# A nanobody against a bacterial four helix bundle protein

Target, a bacterial four helix bundle protein: MPGRKYGDFRDLEVWQQCREIRREIWQLAKTFPNTEKFRLSDQMIRSSRSATDCIAEGYGRYHYQENIQFCRHARGSLFELMNQVDTVLDCGYTNEQYSNKLIDKIQNAIRTLNGYIRYLQNQKESAKQKNSKT

Starting nanobody: EVQLVESGGGLVQAGGSLRLFCAASGFTVSDYNIAWLRQAPGKRREWVALIRTDGSTRYADSVKDRFTISRDNAKNTVSLQMNSLKPEDTAIYFCARQNPYQLDLWGQGTQVTVSS

The predicted pose of the binder on its target:
């Protein structure tokens, strides 16, 4: 049925949060002066895309530890992006109200990602216990 | 059998309001995060609102301050109050259960059409 679950990473809340951030960064980065095209604009677009890419790639891995590792990389990209939003404000390309709202979205995504990582770690430990009982 | 059933969809004029309901059976709605999602024709599905077990909520930017998700534990339902509706809100709306970090149960959907 159209509109039912995908059965993949798109059903993860954290992926949806990062997708929303990725879309917003695309619009924001296009507003910077042309001198930033291959600098701050490029850096922010890459960081925001890396977050969703890493979540998706980790989801496609067989082992929980691999998925966890990619989720940790996604978290690193989100922290990098948060630093870059601070840089946007320092350069005067945005105002403090807007930058604070965007940072809040990034922080919320990091909190959700931390919860997901803890969940995966618990699933990894449960799988180890099942295998050791044989 | 566990299921979610949406209701309350319909046709409404722009600027109007509508309230959607999501009835859960076979499980206790307060034990899970419950989300509303929507899909417009030719568009990708998007998350609209989420209510967590602790009562905290999250909204998509496009609906923030216009939509309110709430839970009625006595009736085992989650609802979505939609105010200041726009033609862009036209979509099939679904409720879904998150367990624990991934959506695992969906309703059939209810159509919302906002006319200009």
């Amino acid at each position: 049925m159209p509109g039912r679950k995908y059965g993949d990473f798109r059903d993860l809340e954290v992926w949806q949060q990062c997708r929303e951030i990725r879309r917003e960064i695309w619009q924001l980065a296009k507003t910077f002066p042309n001198t930033e095209k291959f600098r701050l604009s490029d850096q922010m677009i890459r960081s925001s895309r890396s977050a969703t890419d890493c979540i998706a790639e980790g989801y496609g891995r067989y082992h929980y530890q691999e998925n966890i590792q990619f989720c940790r990389h996604a978290r690193g990209s989100l922290f990098e992006l948060m630093n870059q939003v601070d840089t946007v404000l320092d350069c005067g390309y945005t105002n403090e109200q807007y930058s604070n709202k965007l940072i809040d979205k990034i922080q919320n995504a990091i909190r959700t990602l931390n919860g997901y990582i803890r969940y995966l770690q618990n699933q990894k430990e449960s799988a180890k216990q099942k295998n050791s009982k044989t | 059998e566990v299921q979610l059933v949406e209701s309350g969809g319909g046709l409404v004029q722009a600027g109007g309001s509508l309230r959607l309901f999501c009835a859960a059976s076979g499980f206790t709605v307060s034990d899970y995060n419950i989300a509303w999602l929507r899909q417009a024709p030719g568009k990708r599905r998007e998350w609209v609102a989420l209510i967590r077990t602790d009562g905290s909520t999250r909204y998509a930017d496009s609906v923030k301050d216009r939509f309110t998700i709430s839970r009625d534990n006595a009736k085992n339902t989650v609802s979505l109050q939609m105010n200041s509706l726009k033609p862009e809100d036209t979509a099939i709306y679904f409720c879904a259960r998150q367990n624990p970090y991934q959506l695992d149960l969906w309703g059939q959907g209810t159509q919302v059409t906002v006319s200009s």

Numbering is sequential along each chain, with no antibody scheme applied. All structures here are models, and the effects on binding are estimates that no experiment has checked.

The site spans the target's N-terminal segment and neighboring helices. The binder's CDR3 lies against target Asp11, Leu12 and a patch formed by Gly115, Tyr116 and Tyr119. CDR2 gathers around target Glu13, while framework residues meet target Arg4 and Lys5. Each mutant is compared with the reference, the best design so far, which is initially the starting nanobody.

## CDR2 and CDR3 around Asp11, Glu13 and the tyrosine patch

Mutant 1 combines Leu50Arg, Tyr101Phe and Leu103Ile, and predicted binding is greatly reduced. In the reference, binder Leu50 rests against target Glu13, Tyr101 lies on the tyrosine patch and hydrogen bonds to the Gly115 backbone, and Leu103 makes a backbone hydrogen bond with target Asp11. The mutant has no reliable placement, and no single edit can be blamed.

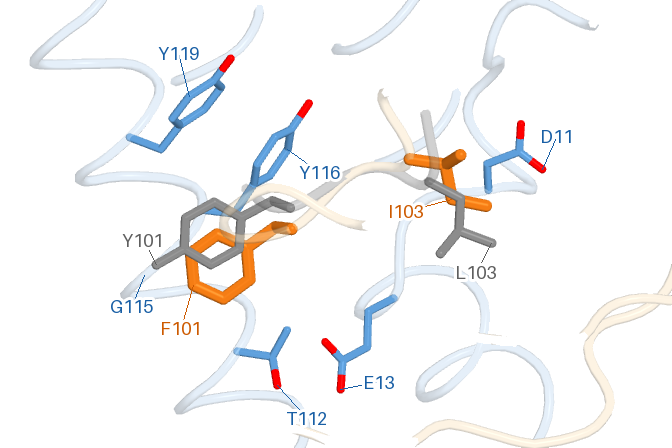
Tyr101Phe and Leu103Ile near target Asp11, Glu13 and Tyr119, with old side chains gray, new ones orange and target residues blue. These views use one predicted model apiece and draw its polar contacts as dashes; the text goes by what most predictions agree on, which may be fewer bonds.

Mutant 2, Leu103Gln, is expected to reduce affinity sharply, and its position on the target is uncertain. Glutamine could in principle make the same backbone bond to target Asp11, so that contact does not explain the loss. Leucine may help hold CDR3 in shape.

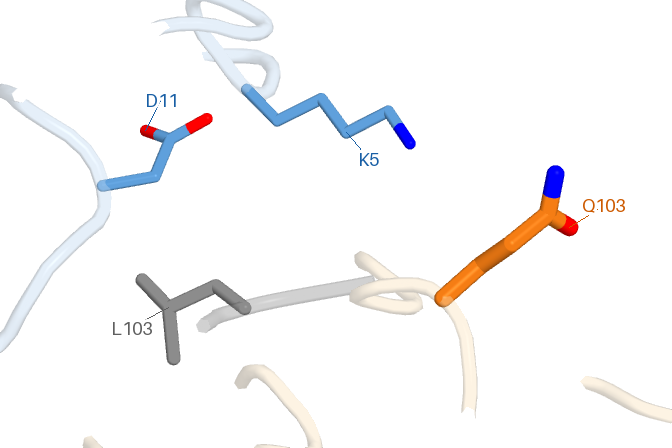
Leu103Gln laid onto the reference pose, beside target Lys5 and Asp11.

With Arg52Tyr in mutant 3, predicted binding falls steeply. Binder Arg52 forms a salt bridge with target Glu13, which neutral tyrosine cannot reproduce. No dependable pose emerges, suggesting that this reference relies on the charge pair.

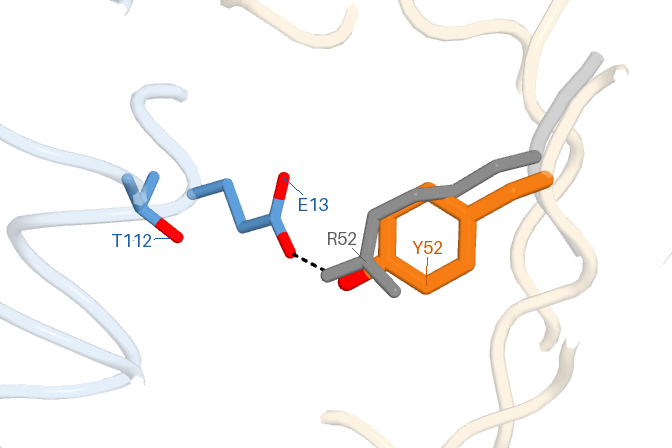
Arg52Tyr with target Glu13 and Thr112.

Mutant 4 carries Tyr101Leu and shows much weaker predicted binding, with no settled pose. Leucine remains hydrophobic but lacks the flat ring that covers target Gly115, Tyr116 and Tyr119. Glycine leaves a helix surface exposed, and a ring probably fits there better than a branched chain.

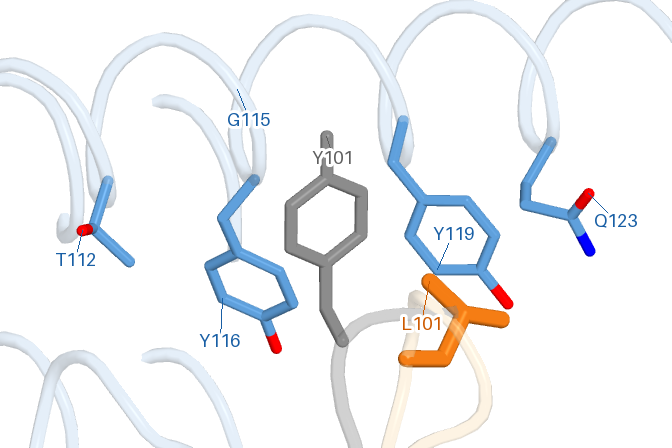
Leu in place of Tyr101, laid onto the reference pose near target Gly115, Tyr116 and Tyr119.

Pro100Tyr, mutant 5, is expected to lower affinity greatly. The compact binder Pro100 sits against target Tyr119, whereas the mutant cannot be placed reliably. A bulky ring may crowd this spot or disturb the loop.

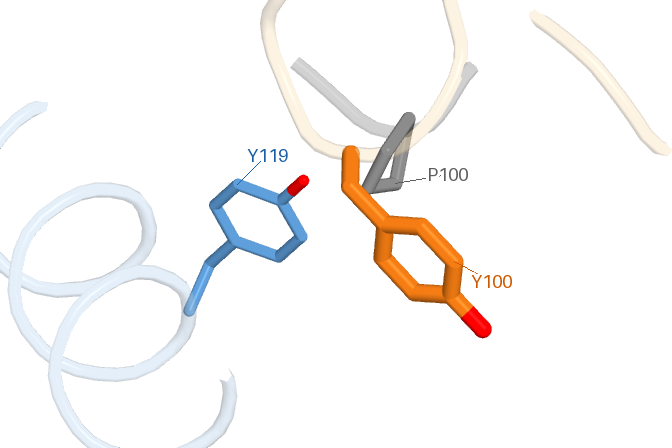
Pro100Tyr beside target Tyr119.

For mutant 6, Tyr101Pro, predicted binding is severely reduced and the arrangement is unresolved. Proline removes both the aromatic face that lies on the patch and the backbone NH, and it restricts the loop's geometry. Any of these could matter.

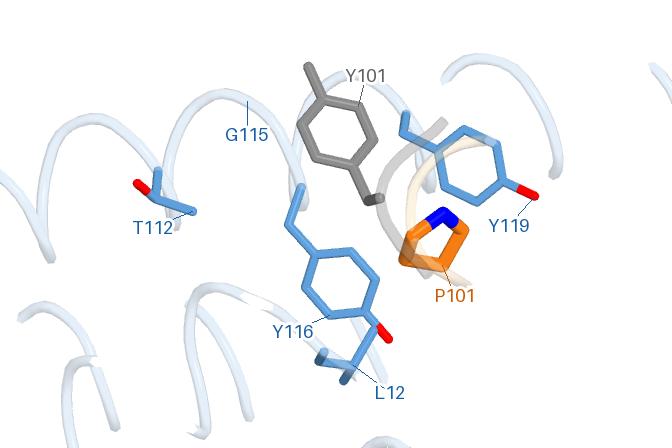
Tyr101Pro near target Leu12, Gly115, Tyr116 and Tyr119.

Mutant 7 introduces Leu103Asn, with a large drop in predicted binding. As with glutamine, no convincing complex forms. A polar amide seems a poor substitute for leucine at the position whose backbone pairs with target Asp11.

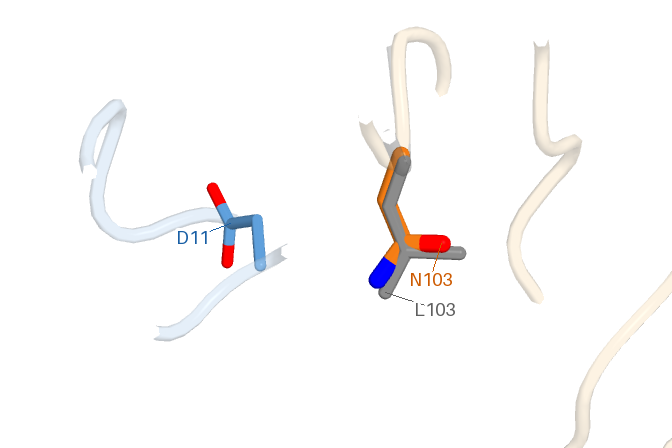
Leu103Asn laid onto the reference pose beside target Asp11.

Together, Arg58Gly, Tyr101Thr and Leu103Asp in mutant 8 are expected to reduce affinity heavily. Binder Arg58 touches target Gln17 and forms a salt bridge with Glu13, and glycine can do neither. Threonine removes the ring from the patch, and aspartate brings a negative charge near target Asp11. The pose is uncertain, and these possible causes cannot be separated.

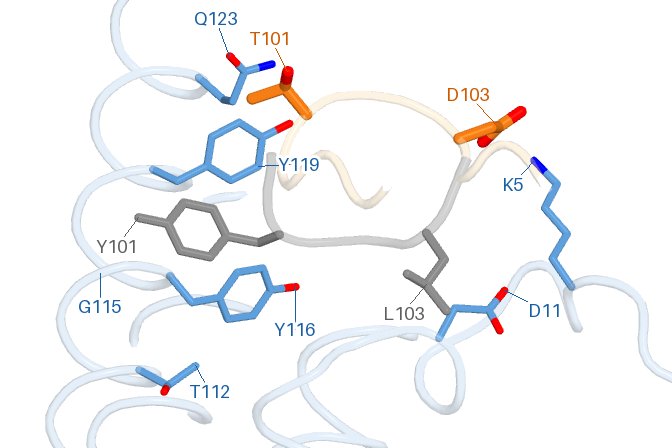
Tyr101Thr and Leu103Asp laid onto the reference pose, near target Asp11 and Tyr119.

Mutant 9 is Gln102Met, and predicted binding is far weaker. Binder Gln102 nestles against target Asp11, Leu12 and Tyr59, hydrogen bonding to Tyr59 and the Asp8 backbone. Methionine is similar in size but has no amide, which may be why it finds no consistent fit.

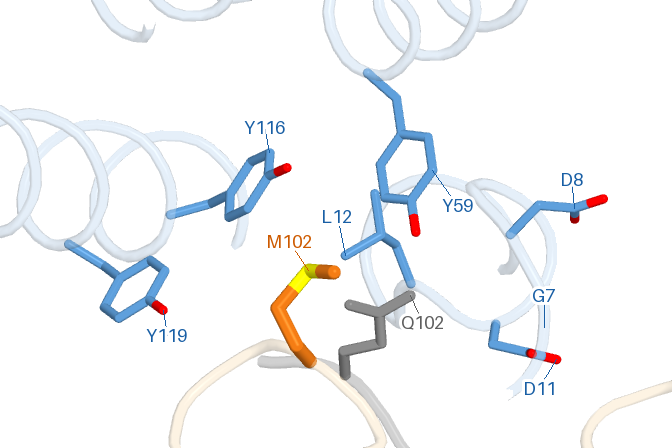
Gln102Met among target Asp8, Asp11, Leu12 and Tyr59.

Tyr101Asn in mutant 10 strongly reduces predicted binding and leaves the pose in doubt. Asparagine can hydrogen bond but covers little of target Gly115, Tyr116 and Tyr119, so polarity alone apparently cannot replace the ring.

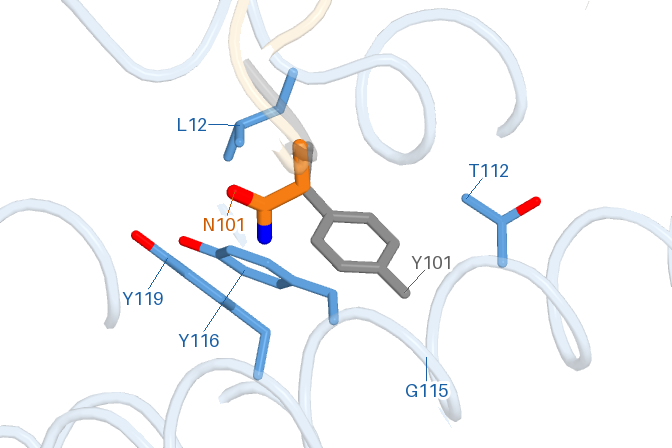
Tyr101Asn laid onto the reference pose near target Gly115, Tyr116 and Tyr119.

Mutant 11 joins Gln98Ala, Pro100Asn and Tyr101Phe, and predicted binding is improved. Binder Ala98 rests on target Glu13 where glutamine hydrogen bonded to it, and Asn100 keeps the contact with Tyr119. Phe101 loses the bond to Gly115 but still covers the patch, and its backbone now bonds to that of Glu13.

The whole binder shifts. Its Arg45 gains a backbone hydrogen bond to target Arg19, and Glu46 a salt bridge with Arg23. Binder Trp47 leaves target Glu13 and Gln16, and Leu50 also leaves Glu13. No edit can take sole credit, but the hydroxyl at 101 is evidently dispensable in this setting. All three edits pass into the new reference.

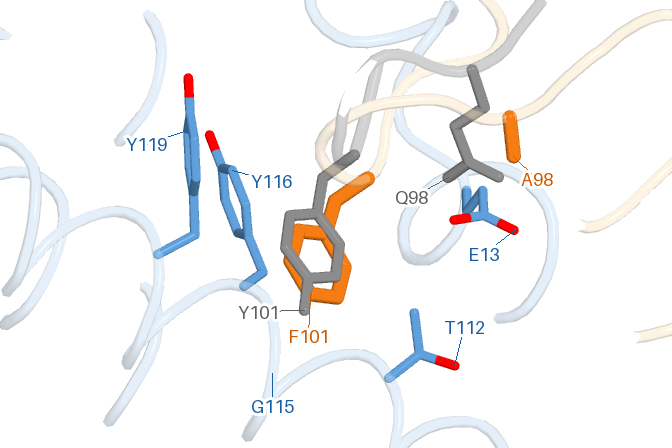
Tyr101Phe and Gln98Ala with target Glu13, Gly115, Tyr116 and Tyr119.

## CDR2 in the shifted pose

Mutant 12 revisits Arg52Tyr, which is now expected to enhance affinity. In this reference binder Arg52 has no stable partner, while tyrosine hydrogen bonds to target Asn108. The contrast with mutant 3 probably arises because there is no longer a salt bridge to sacrifice. Tyr52 is carried forward.

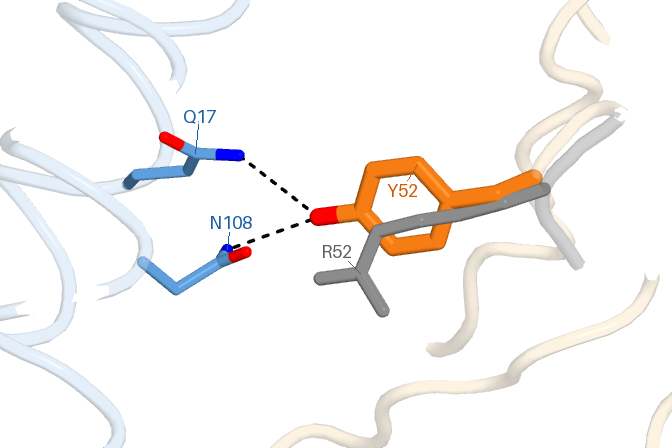
Arg52Tyr near target Gln17 and Asn108.

## CDR3 along Asp11 and Glu13

Mutant 13 repeats Leu103Asn on the updated reference, and predicted binding is greatly reduced, with no trustworthy pose. Binder Leu103 still pairs with the target Asp11 backbone, and the preference for leucine over asparagine survives the shift.

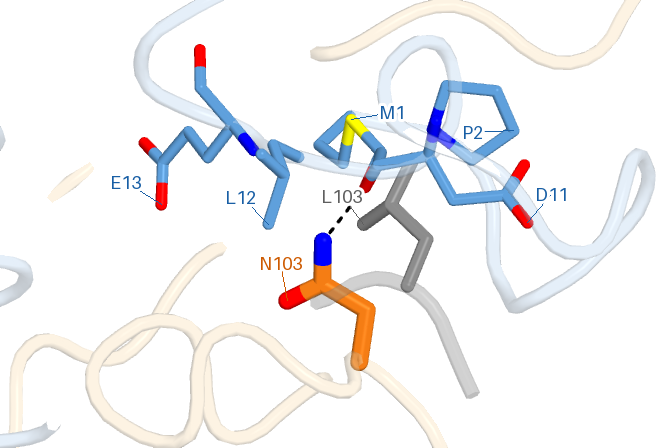
Leu103Asn near target Asp11, Leu12 and Glu13.

In mutant 14, Ala98Lys, Phe101Ile and Asp104Gly bring a steep fall in predicted binding. Lysine might complement target Glu13, but it needs much more room than the alanine resting there. Isoleucine removes the ring from the patch. Binder Asp104 only grazes target Lys5, though glycine could loosen the loop. Without a clear pose, each explanation remains tentative.

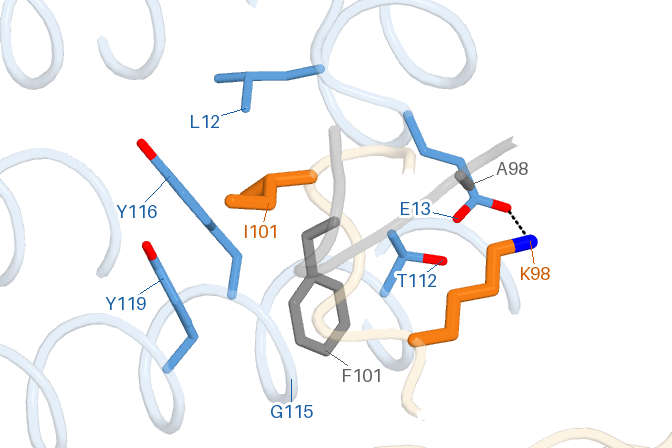
Phe101Ile and Ala98Lys near target Glu13, Gly115, Tyr116 and Tyr119.

## CDR2 facing Glu13

Mutant 15, Leu50His, improves predicted binding. Binder Leu50 makes no lasting target contact in the reference, whereas histidine hydrogen bonds to target Glu13. A polar ring plausibly suits this carboxylate better than a hydrocarbon does. The gain comes despite binder Arg44 approaching the like-charged target Arg22, and His50 is kept.

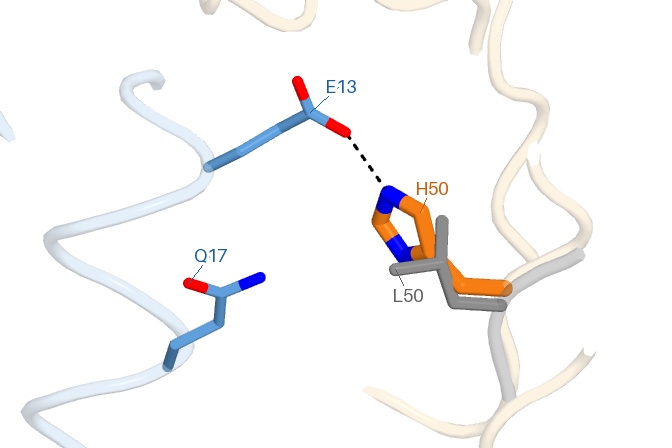
Leu50His with target Glu13 and Gln17.

## The resulting interface

Mutant 15 is the best design overall, carrying Leu50His, Arg52Tyr, Gln98Ala, Pro100Asn and Tyr101Phe. Its predicted binding is far better than that of the starting nanobody, and its interface is modeled with confidence.

Final nanobody: EVQLVESGGGLVQAGGSLRLFCAASGFTVSDYNIAWLRQAPGKRREWVAHIYTDGSTRYADSVKDRFTISRDNAKNTVSLQMNSLKPEDTAIYFCARANNFQLDLWGQGTQVTVSS

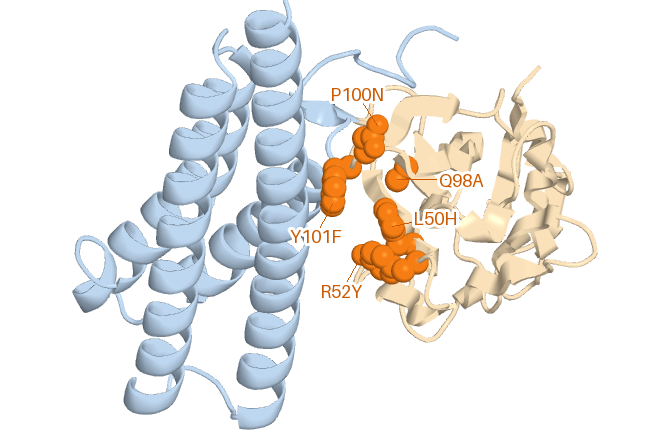
The final complex, with the target pale blue, the binder pale orange and side chains that differ from the start as orange spheres.

In this model binder Tyr52 hydrogen bonds to target Gln17 rather than Asn108. Binder Arg58 now takes Asn108 as a partner and forms a salt bridge with target Asp104.

## What this target wants from a binder

The predictions favor an aromatic ring at binder position 101, covering target Gly115, Tyr116 and Tyr119, next to a compact residue at 100. They favor leucine at 103, whose backbone pairs with target Asp11, and glutamine at 102 beside target Leu12, although methionine was tried there only in the starting design.

Target Glu13 is the polar hub. In the final pose it takes hydrogen bonds from binder His50, Asn33 and the Phe101 backbone, with a small Ala98 alongside. Position 52 depends on the pose: arginine is favored while it reaches Glu13, and tyrosine once that bridge is gone. Framework contacts with target Arg4 and Lys5, and a salt bridge from binder Asp61 to target Lys105, persist from the start.

The predictions argue against nonaromatic residues at 101, polar replacements at 103, a bulky ring at 100, and giving up an engaged salt bridge to Glu13 without compensation.